# Tuning a nanobody against a bacterial DUF4286 family protein

The starting design was a nanobody (VHH) that lay across a helical stretch and a neighbouring strand of its target, a bacterial DUF4286 family protein.

Target sequence: MVSYEVRVEVREDLMPDFERYMTGKHLPEILATGCFQAIRFERREDGAYRSRYEAASRADLDRYLSDHTPRFRADFMAHFPEGCTVSREVWDELARFS

Starting nanobody: QVQLQESGGGLVQAGGSLRLSCAASGSVFRPAFAGWYRQAPGKQRELVAHSNSGGNTKYADSVKGRFTISRDNAKNTVYLQMNSLKPEDTAVYYCNADLDFGGYITYEYWGQGTQVTVSS

Folding the sequences together gives this model.
């Protein structure tokens, strides 16, 4: 299992539109690619956001990055041409308890 | 502050060539993604070409065989060689890249764009 984390710092005036876009369009469409088993969308108290994508394998993540991420970046830019700062990390999941 | 800056755009006649450059300042260029997009007036920004960390490249169907993406990591620069240019290639071209500053976090940047105009 690979965890792909995307953090977005969003200008305060854009936060309501950003939350609607992420939950109503962007993340559902990314999930529909079949590259991820789950996506968690989280907000920090200071208004930073995080999307955590769970891929079954590194190959699934690589397929998403190669085949799908370019169009999702273009769509994101069309909706938020400014006011958002995006960063990314990749983690190997060693264990999960629930 | 890191910036991506595109250069090499301009006016060229159909059939001509241009080479676009995208330079990143103050970073080690470790790309999970490096790509060129374009946007014509009234249209959505579209992918032209991209290169991933494994060296794989992909091209839009409309530019295959005519455009080549490459990079020079020592110069933190991504290139787009555009040959056999057509009027329909007229657009603002944008560089997009994930930059690594020596950590495990990469940061996404977009350039401000460079105009390419292809006259018939």
């Amino acid at each position: 299992m690979v965890s792909y984390e995307v953090r977005v710092e969003v200008r305060e005036d854009l936060m309501p539109d950003f939350e609607r876009y992420m939950t109503g369009k962007h993340l559902p469409e990314i999930l529909a690619t079949g590259c991820f088993q789950a996506i968690r969308f989280e907000r920090r108290e200071d208004g930073a956001y995080r999307s955590r994508y769970e891929a079954a394998s590194r190959a699934d993540l690589d397929r998403y990055l190669s085949d799908h991420t370019p169009r999702f970046r273009a769509d994101f830019m069309a909706h938020f041409p400014e006011g958002c700062t995006v960063s990314r990390e990749v983690w190997d999941e060693l264990a999960r308890f629930s | 502050q890191v910036q991506l800056q595109e250069s090499g755009g301009g006016l060229v006649q159909a059939g001509g060539s241009l080479r676009l450059s995208c330079a990143a300042s103050g970073s080690v260029f470790r790309p999970a993604f490096a790509g060129w997009y374009r946007q014509a007036p009234g249209k959505q920004r579209e992918l032209v070409a991209h290169s991933n960390s494994g060296g794989n490249t992909k091209y839009a169907d409309s530019v295959k065989g005519r455009f080549t993406i490459s990079r020079d990591n020592a110069k933190n620069t991504v290139y787009l060689q555009m040959n056999s240019l057509k009027p329909e290639d007229t657009a603002v071209y944008y560089c997009n890249a994930d930059l690594d500053f020596g950590g495990y976090i990469t940061y996404e940047y977009w350039g401000q764009g460079t105009q390419v105009t292809v006259s018939s």

All structures here were modelled, and every binding outcome is a prediction drawn from them rather than a measurement. Numbering runs sequentially along each chain, with no antibody scheme applied.

The nanobody's CDR3 paired with the target strand through backbone hydrogen bonds, from Thr106 to target Arg88 and from Glu108 to target Val86. Its Asp98 and Glu108 formed salt bridges with target Arg73 and Arg88, while its Phe33, Asn96 and Trp110 also gathered around Arg73. Along the helical stretch, binder Tyr37, Leu47 and His50 covered target Pro70, and binder Lys58 paired with target Asp67.

Each trial was built on and compared with the reference, the best design up to that point.

## Trial 1: N52I

N52I in CDR2 left predicted affinity about the same. Asparagine had only grazed target Ser66, whereas isoleucine rested against it. The closer contact brought no evident benefit, and the starting design remained the reference.

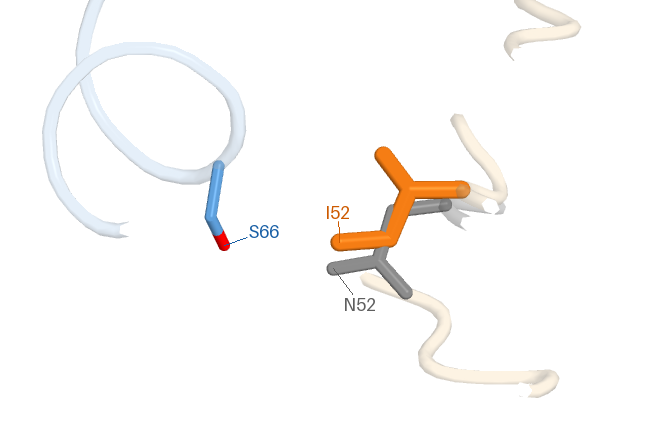
N52I beside target Ser66, with the old side chain in gray, the new one in orange and the target in blue. In every panel, a dashed line is a polar contact in that particular model; the text goes by what most predictions agree on, which may be fewer bonds.

## Trial 2: E108Y

With E108Y in CDR3, predicted affinity fell sharply. Glutamate had formed salt bridges with target Arg73 and Arg88, which a neutral tyrosine cannot do. The variant could not be placed reliably on the target, so lost charge pairing is only a plausible explanation.

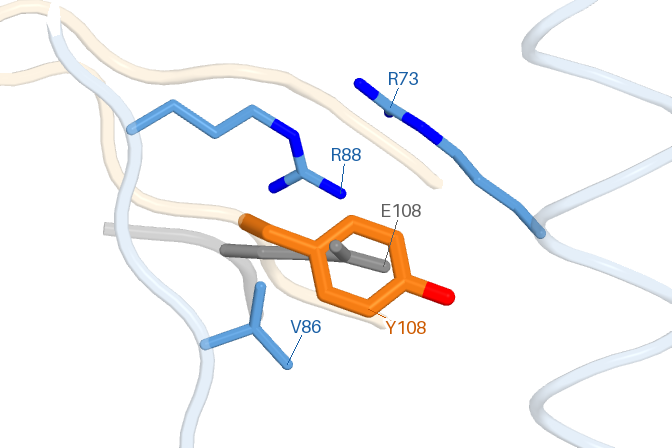
E108Y with target Arg73, Val86 and Arg88.

## Trial 3: S53T/F101L/I105T

The predicted effect of S53T/F101L/I105T was neutral, and the changes were not kept. Binder positions 53 and 101 had no lasting target contact before or after. In CDR3, Thr105 stayed against target Glu89 and added a hydrogen bond to it, which may merely have replaced bonds to water.

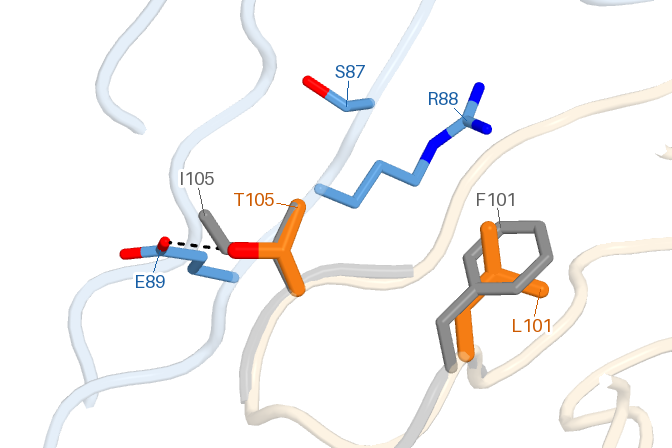
I105T and F101L with target Ser87, Arg88 and Glu89.

## Trial 4: I105R

I105R raised predicted affinity, and this design became the reference. Isoleucine had simply leaned on target Glu89. Arginine formed salt bridges with target Glu5 and Glu89, hydrogen-bonded to Ser87 and lay along Arg7 and Arg88. Binder Tyr104 also came into contact with target Glu89. Reaching the glutamates with a long, positive side chain apparently outweighed the like charge of target Arg7 nearby.

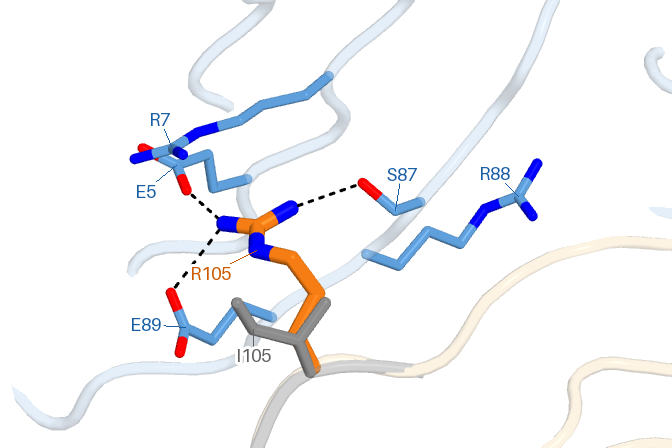
I105R with target Glu5, Arg7, Ser87, Arg88 and Glu89.

## Trial 5: G54E

Predicted affinity held steady with G54E. Neither glycine nor glutamate at this CDR2 position engaged the target consistently, so the added charge had no partner there. The reference stood.

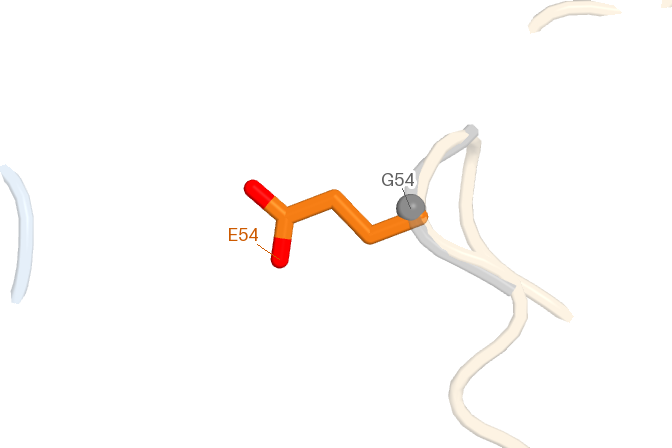
G54E, with no target residue near enough to draw.

## Trial 6: F33P/G55D/R105T

F33P/G55D/R105T had a negative predicted effect. Proline in CDR1 gave up the contact between Phe33 and target Arg73, and Thr105 hydrogen-bonded to target Glu89 in place of arginine's salt bridges. Binder position 55 stayed out of contact. Elsewhere, the losses included binder Lys58's salt bridge to target Asp67 and binder Tyr37's hydrogen bond to target Pro70. The fall could not be assigned to any one change.

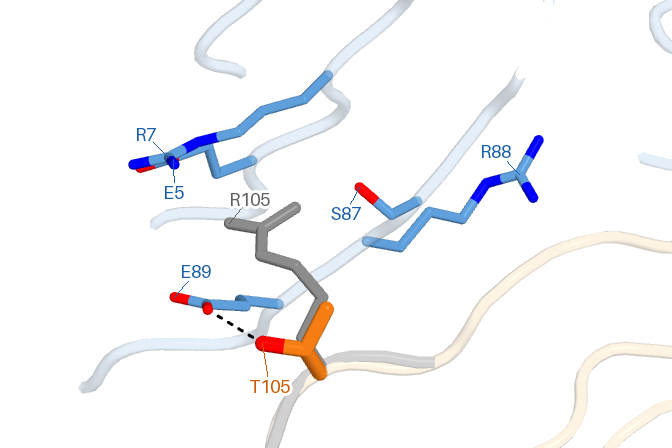
R105T with target Glu5, Arg7 and Glu89.

## Trial 7: R105D

Predicted affinity fell with R105D. Aspartate found a salt bridge with target Arg7, but gave up those with Glu5 and Glu89 and brought a negative charge close to Glu89. Although this target patch carried both signs of charge, it seemed to prefer a positive partner.

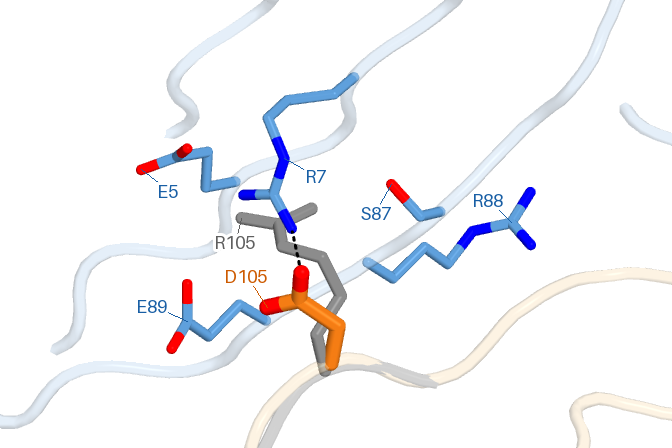
R105D with target Glu5, Arg7 and Glu89.

## Trial 8: N96G/Y104R/E108T

For N96G/Y104R/E108T, the predicted effect was strongly negative. Gly96 lost the hydrogen bond to target Arg73, and Arg104 only brushed target Arg88 and Glu89. Thr108 kept the backbone bond to target Val86 and hydrogen-bonded to Arg88, but the salt bridges were gone. Together with trial 2, this suggested that the binder needed charge at position 108, though the other changes may have contributed.

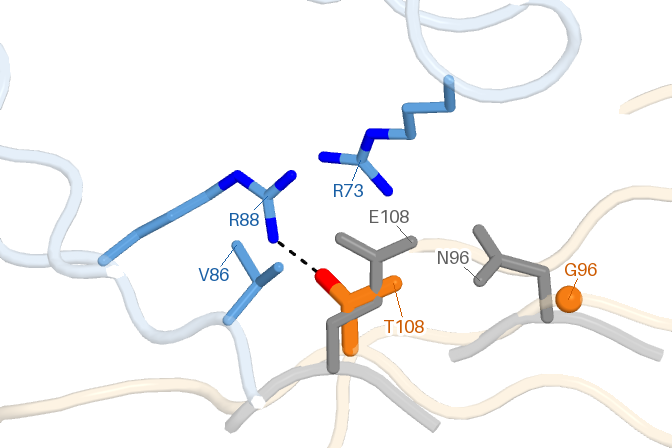
E108T and N96G with target Arg73, Val86 and Arg88.

## Trial 9: F33A/Y104P/R105T

F33A/Y104P/R105T lowered predicted affinity. The small Ala33 no longer held target Arg73, Pro104 scarcely reached the strand, and Thr105 again lacked the salt bridges to target Glu5 and Glu89. Binder Tyr37 and His50 also lost some contact with the helical stretch. As in trial 6, positions 33 and 105 changed together, so their shares were unclear.

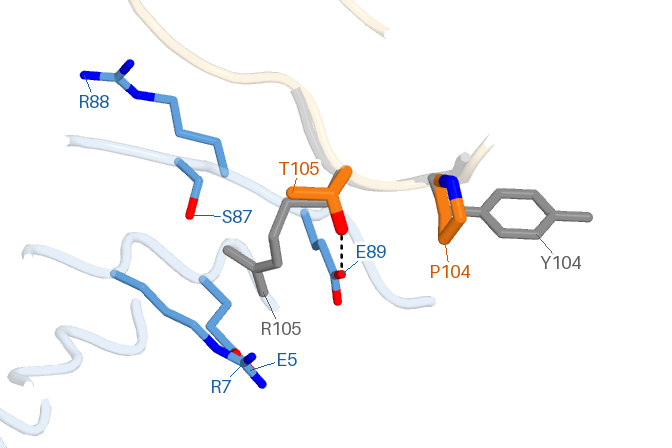
R105T and Y104P with target Glu5, Arg88 and Glu89.

## Trial 10: R105H

The predicted effect of R105H was negative. Histidine hydrogen-bonded to target Arg7 and Glu89 and touched Ser87, but made no salt bridges. Being shorter than arginine and mostly uncharged at neutral pH, it probably could not replace the pairing with the target's glutamates.

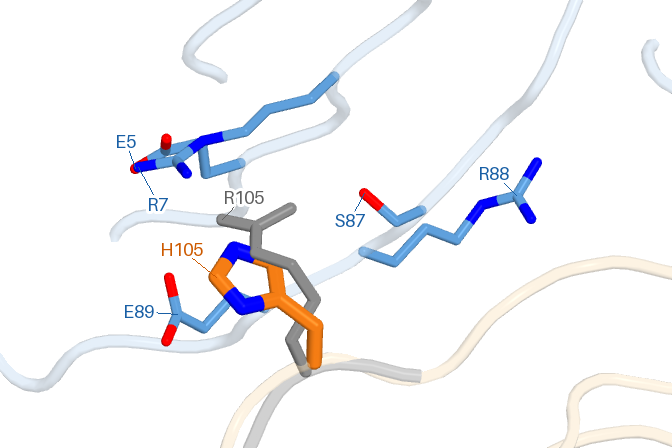
R105H with target Glu5, Arg7, Ser87 and Glu89.

## Trial 11: Y104P

Y104P alone made little difference to predicted affinity and was not carried forward. Proline sat against target Glu89 as tyrosine had, so the aromatic ring appeared dispensable. This pointed to the other changes as the likelier cause of the fall in trial 9.

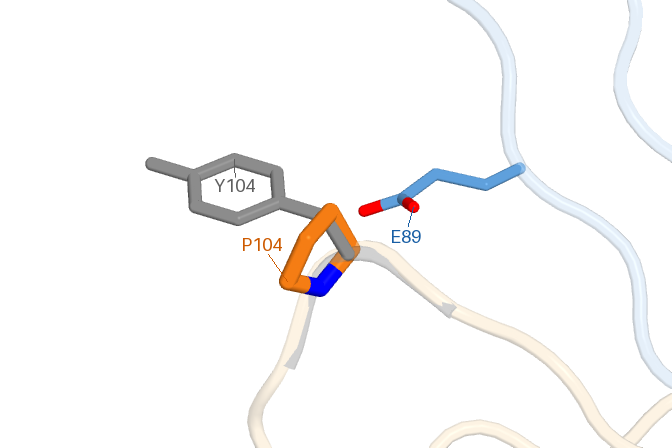
Y104P with target Glu89.

## Trial 12: F33A/F101R/Y104P

Predicted affinity dropped with F33A/F101R/Y104P. Ala33 lost touch with target Arg73, binder Tyr37 lost its hydrogen bond to target Pro70, and binder His50 no longer pressed against target Ser66. Since Y104P alone was tolerated and position 101 made no lasting contact, removing the ring at position 33 was the likeliest cause, although it was not tested alone.

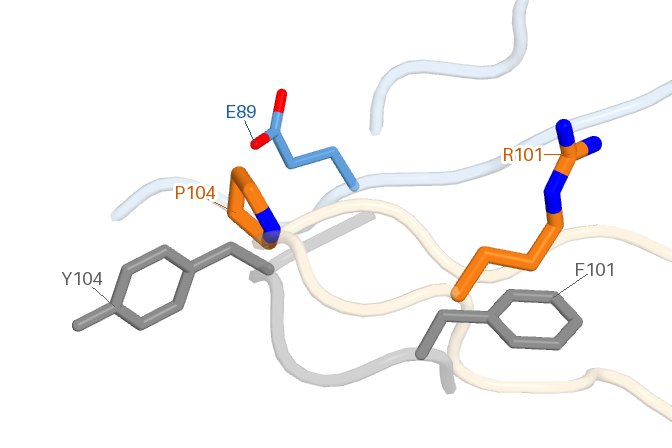
Y104P and F101R with target Glu89.

## Trial 13: D98E/R105Q/Y107H

D98E/R105Q/Y107H brought a large fall in predicted affinity. Glu98 kept the salt bridges to target Arg73 and Arg88, and His107 still met target Ser87, but Gln105 retained only a simple contact with target Glu89. Target Arg73 also lost its salt bridge to binder Glu108 and its contact with Trp110. The longer acid at position 98 may have disturbed this cluster, compounding the loss of charge at 105.

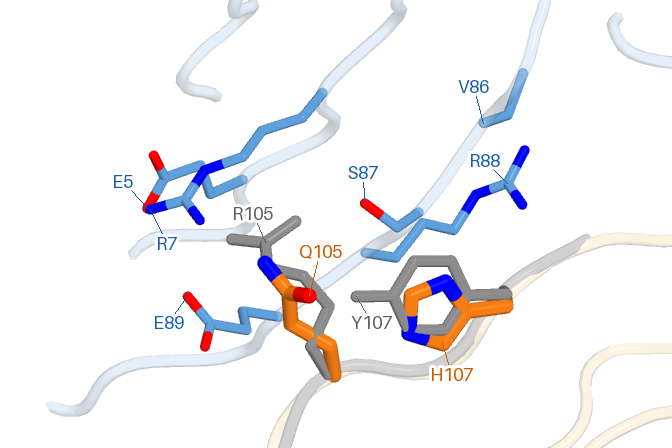
R105Q and Y107H with target Glu5, Ser87 and Glu89.

## Trial 14: R105W

With R105W, predicted affinity fell steeply. Tryptophan covered target Glu5, Arg7, Ser87, Arg88 and Glu89 and hydrogen-bonded to Glu89, while binder Thr106 gained a hydrogen bond to the target backbone. Broad coverage evidently did not substitute for salt bridges, though the contacts did not explain why the fall was so large.

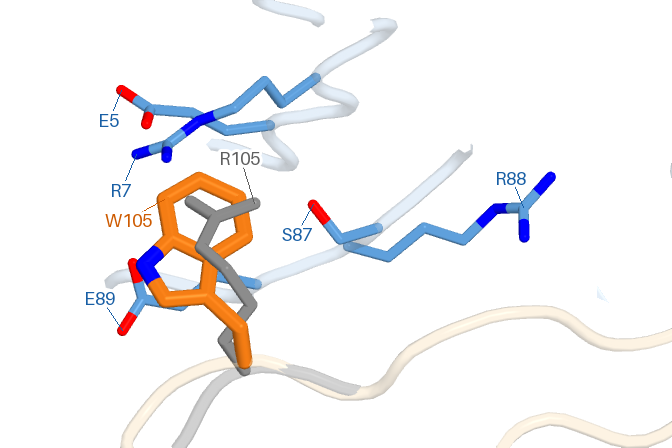
R105W with target Glu5, Arg7, Ser87, Arg88 and Glu89.

## Trial 15: K58Q/T106K/Y107H

K58Q/T106K/Y107H was negative in its predicted effect. Gln58 traded the salt bridge with target Asp67 for hydrogen bonds to Asp67 and the Ser66 backbone. Lys106 preserved the backbone bond to target Arg88, and His107 stayed against target Ser87. The lost salt bridge was one possible cause, and a new positive charge near target Arg88 was another.

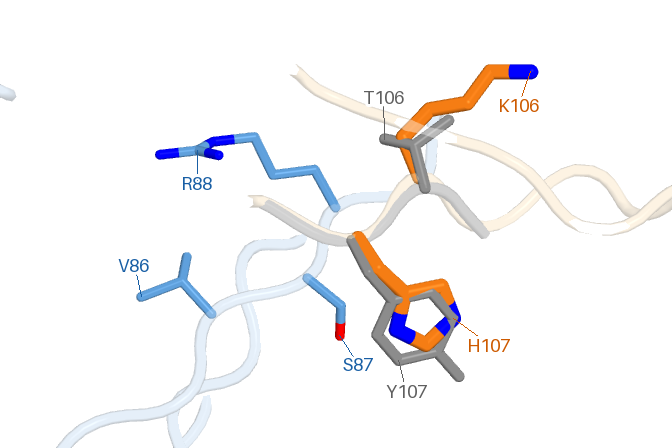
T106K and Y107H with target Val86, Ser87 and Arg88.

## Trial 16: D98W

D98W reduced predicted affinity. Tryptophan lay along target Val86, Ser87 and Arg88, at the cost of aspartate's salt bridges to Arg73 and Arg88. Binder Phe33 and Asn96 also let go of target Arg73, suggesting that a small acid here helped organize the surrounding contacts.

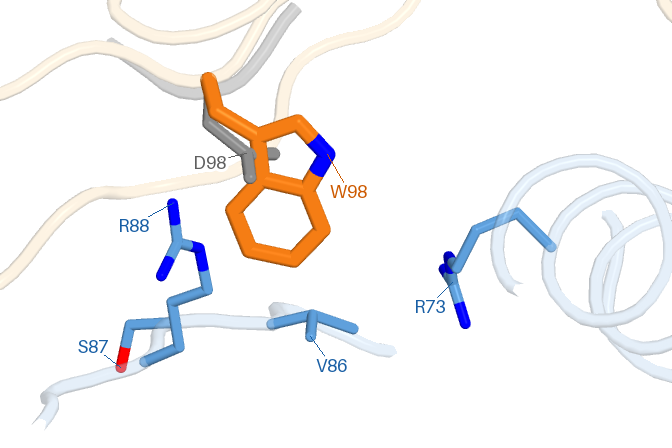
D98W with target Arg73, Val86, Ser87 and Arg88.

## Trial 17: F33Y/N52P/D100E

Predicted affinity rose with F33Y/N52P/D100E, and these changes joined I105R in the reference. Tyr33 kept an aromatic ring against target Arg73, Pro52 settled onto target Ser66, and position 100 remained out of contact. Binder Tyr37 meanwhile lost its hydrogen bond to target Pro70 and its contact with Ala74.

Isoleucine had also reached target Ser66 in trial 1 without benefit, so that contact alone was a poor explanation. Proline may have stiffened CDR2, but no single change could be credited.

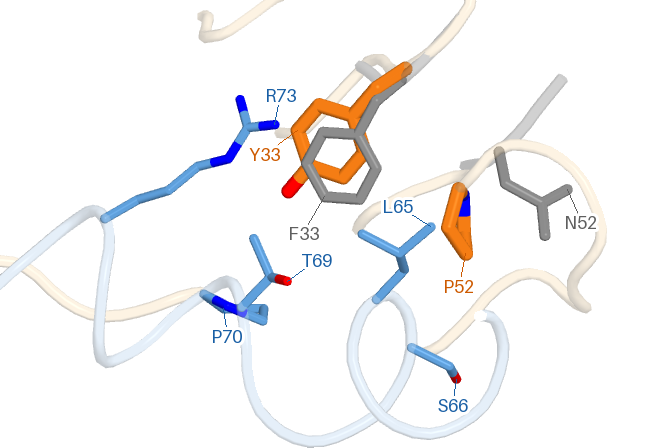
F33Y and N52P with target Ser66, Pro70 and Arg73.

## Trial 18: G54L

G54L had essentially no predicted effect and was set aside. Glycine had skimmed target Asp62, and leucine found no stable contact. As in trial 5, a larger side chain here seemed tolerated but had nothing to hold.

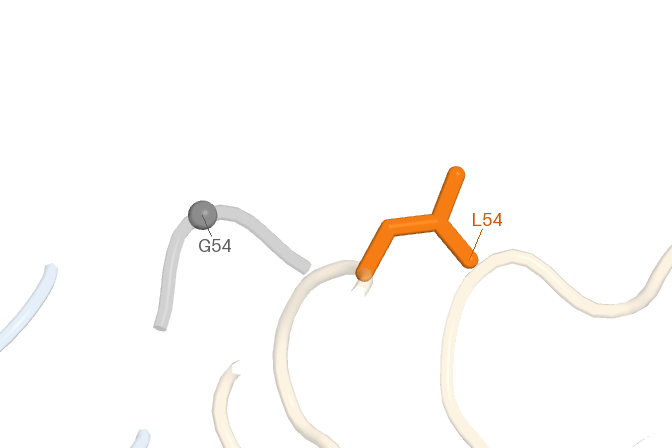
G54L, with the old binder laid onto the new pose and no target residue near enough to draw.

## Trial 19: Y107F

After Y107F, predicted affinity was about level, and the reference kept its tyrosine. Either ring rested against target Ser87, implying that the hydroxyl contributed little.

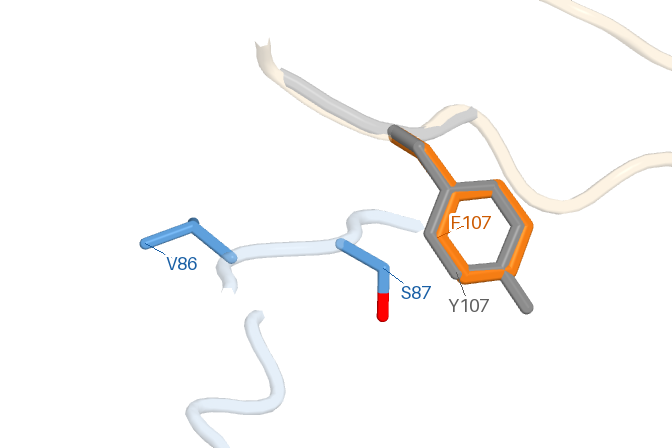
Y107F with target Val86 and Ser87.

## The final design: F33Y/N52P/D100E/I105R

The best design overall came from trial 17. Its predicted affinity was far above that of the start, and its interface was modelled with confidence, including a hydrogen bond from framework Gln44 to target Asp75.

Final nanobody: QVQLQESGGGLVQAGGSLRLSCAASGSVFRPAYAGWYRQAPGKQRELVAHSPSGGNTKYADSVKGRFTISRDNAKNTVYLQMNSLKPEDTAVYYCNADLEFGGYRTYEYWGQGTQVTVSS

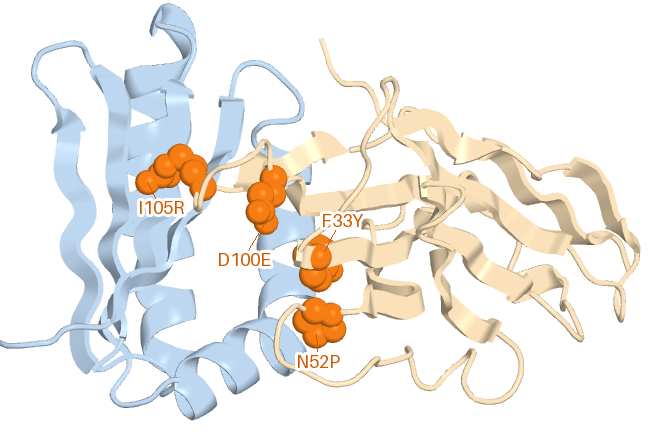
The whole final complex, with the target in pale blue, the binder in pale orange and the side chains that differ from the start as orange spheres.

## What this target wants from a binder

The predictions favor a CDR3 that pairs its backbone with the target strand and matches the charges around it. That means aspartate at binder position 98 and glutamate at 108 to meet target Arg73 and Arg88, and arginine at 105 to reach target Glu5 and Glu89. Less directly, the combined changes support an aromatic ring at 33 and asparagine at 96 beside target Arg73, and lysine at 58 opposite target Asp67. Tyr33, Pro52 and Glu100 are favored only as a set. Binder Tyr37, Leu47, His50 and Trp110 cover the helical stretch, but were never varied.

The predictions argue against neutralizing or reversing the key charges, trading them for bulky aromatics, or removing the ring at 33. Binder positions 54, 104 and 107 tolerated the single changes tried, with no predicted gain.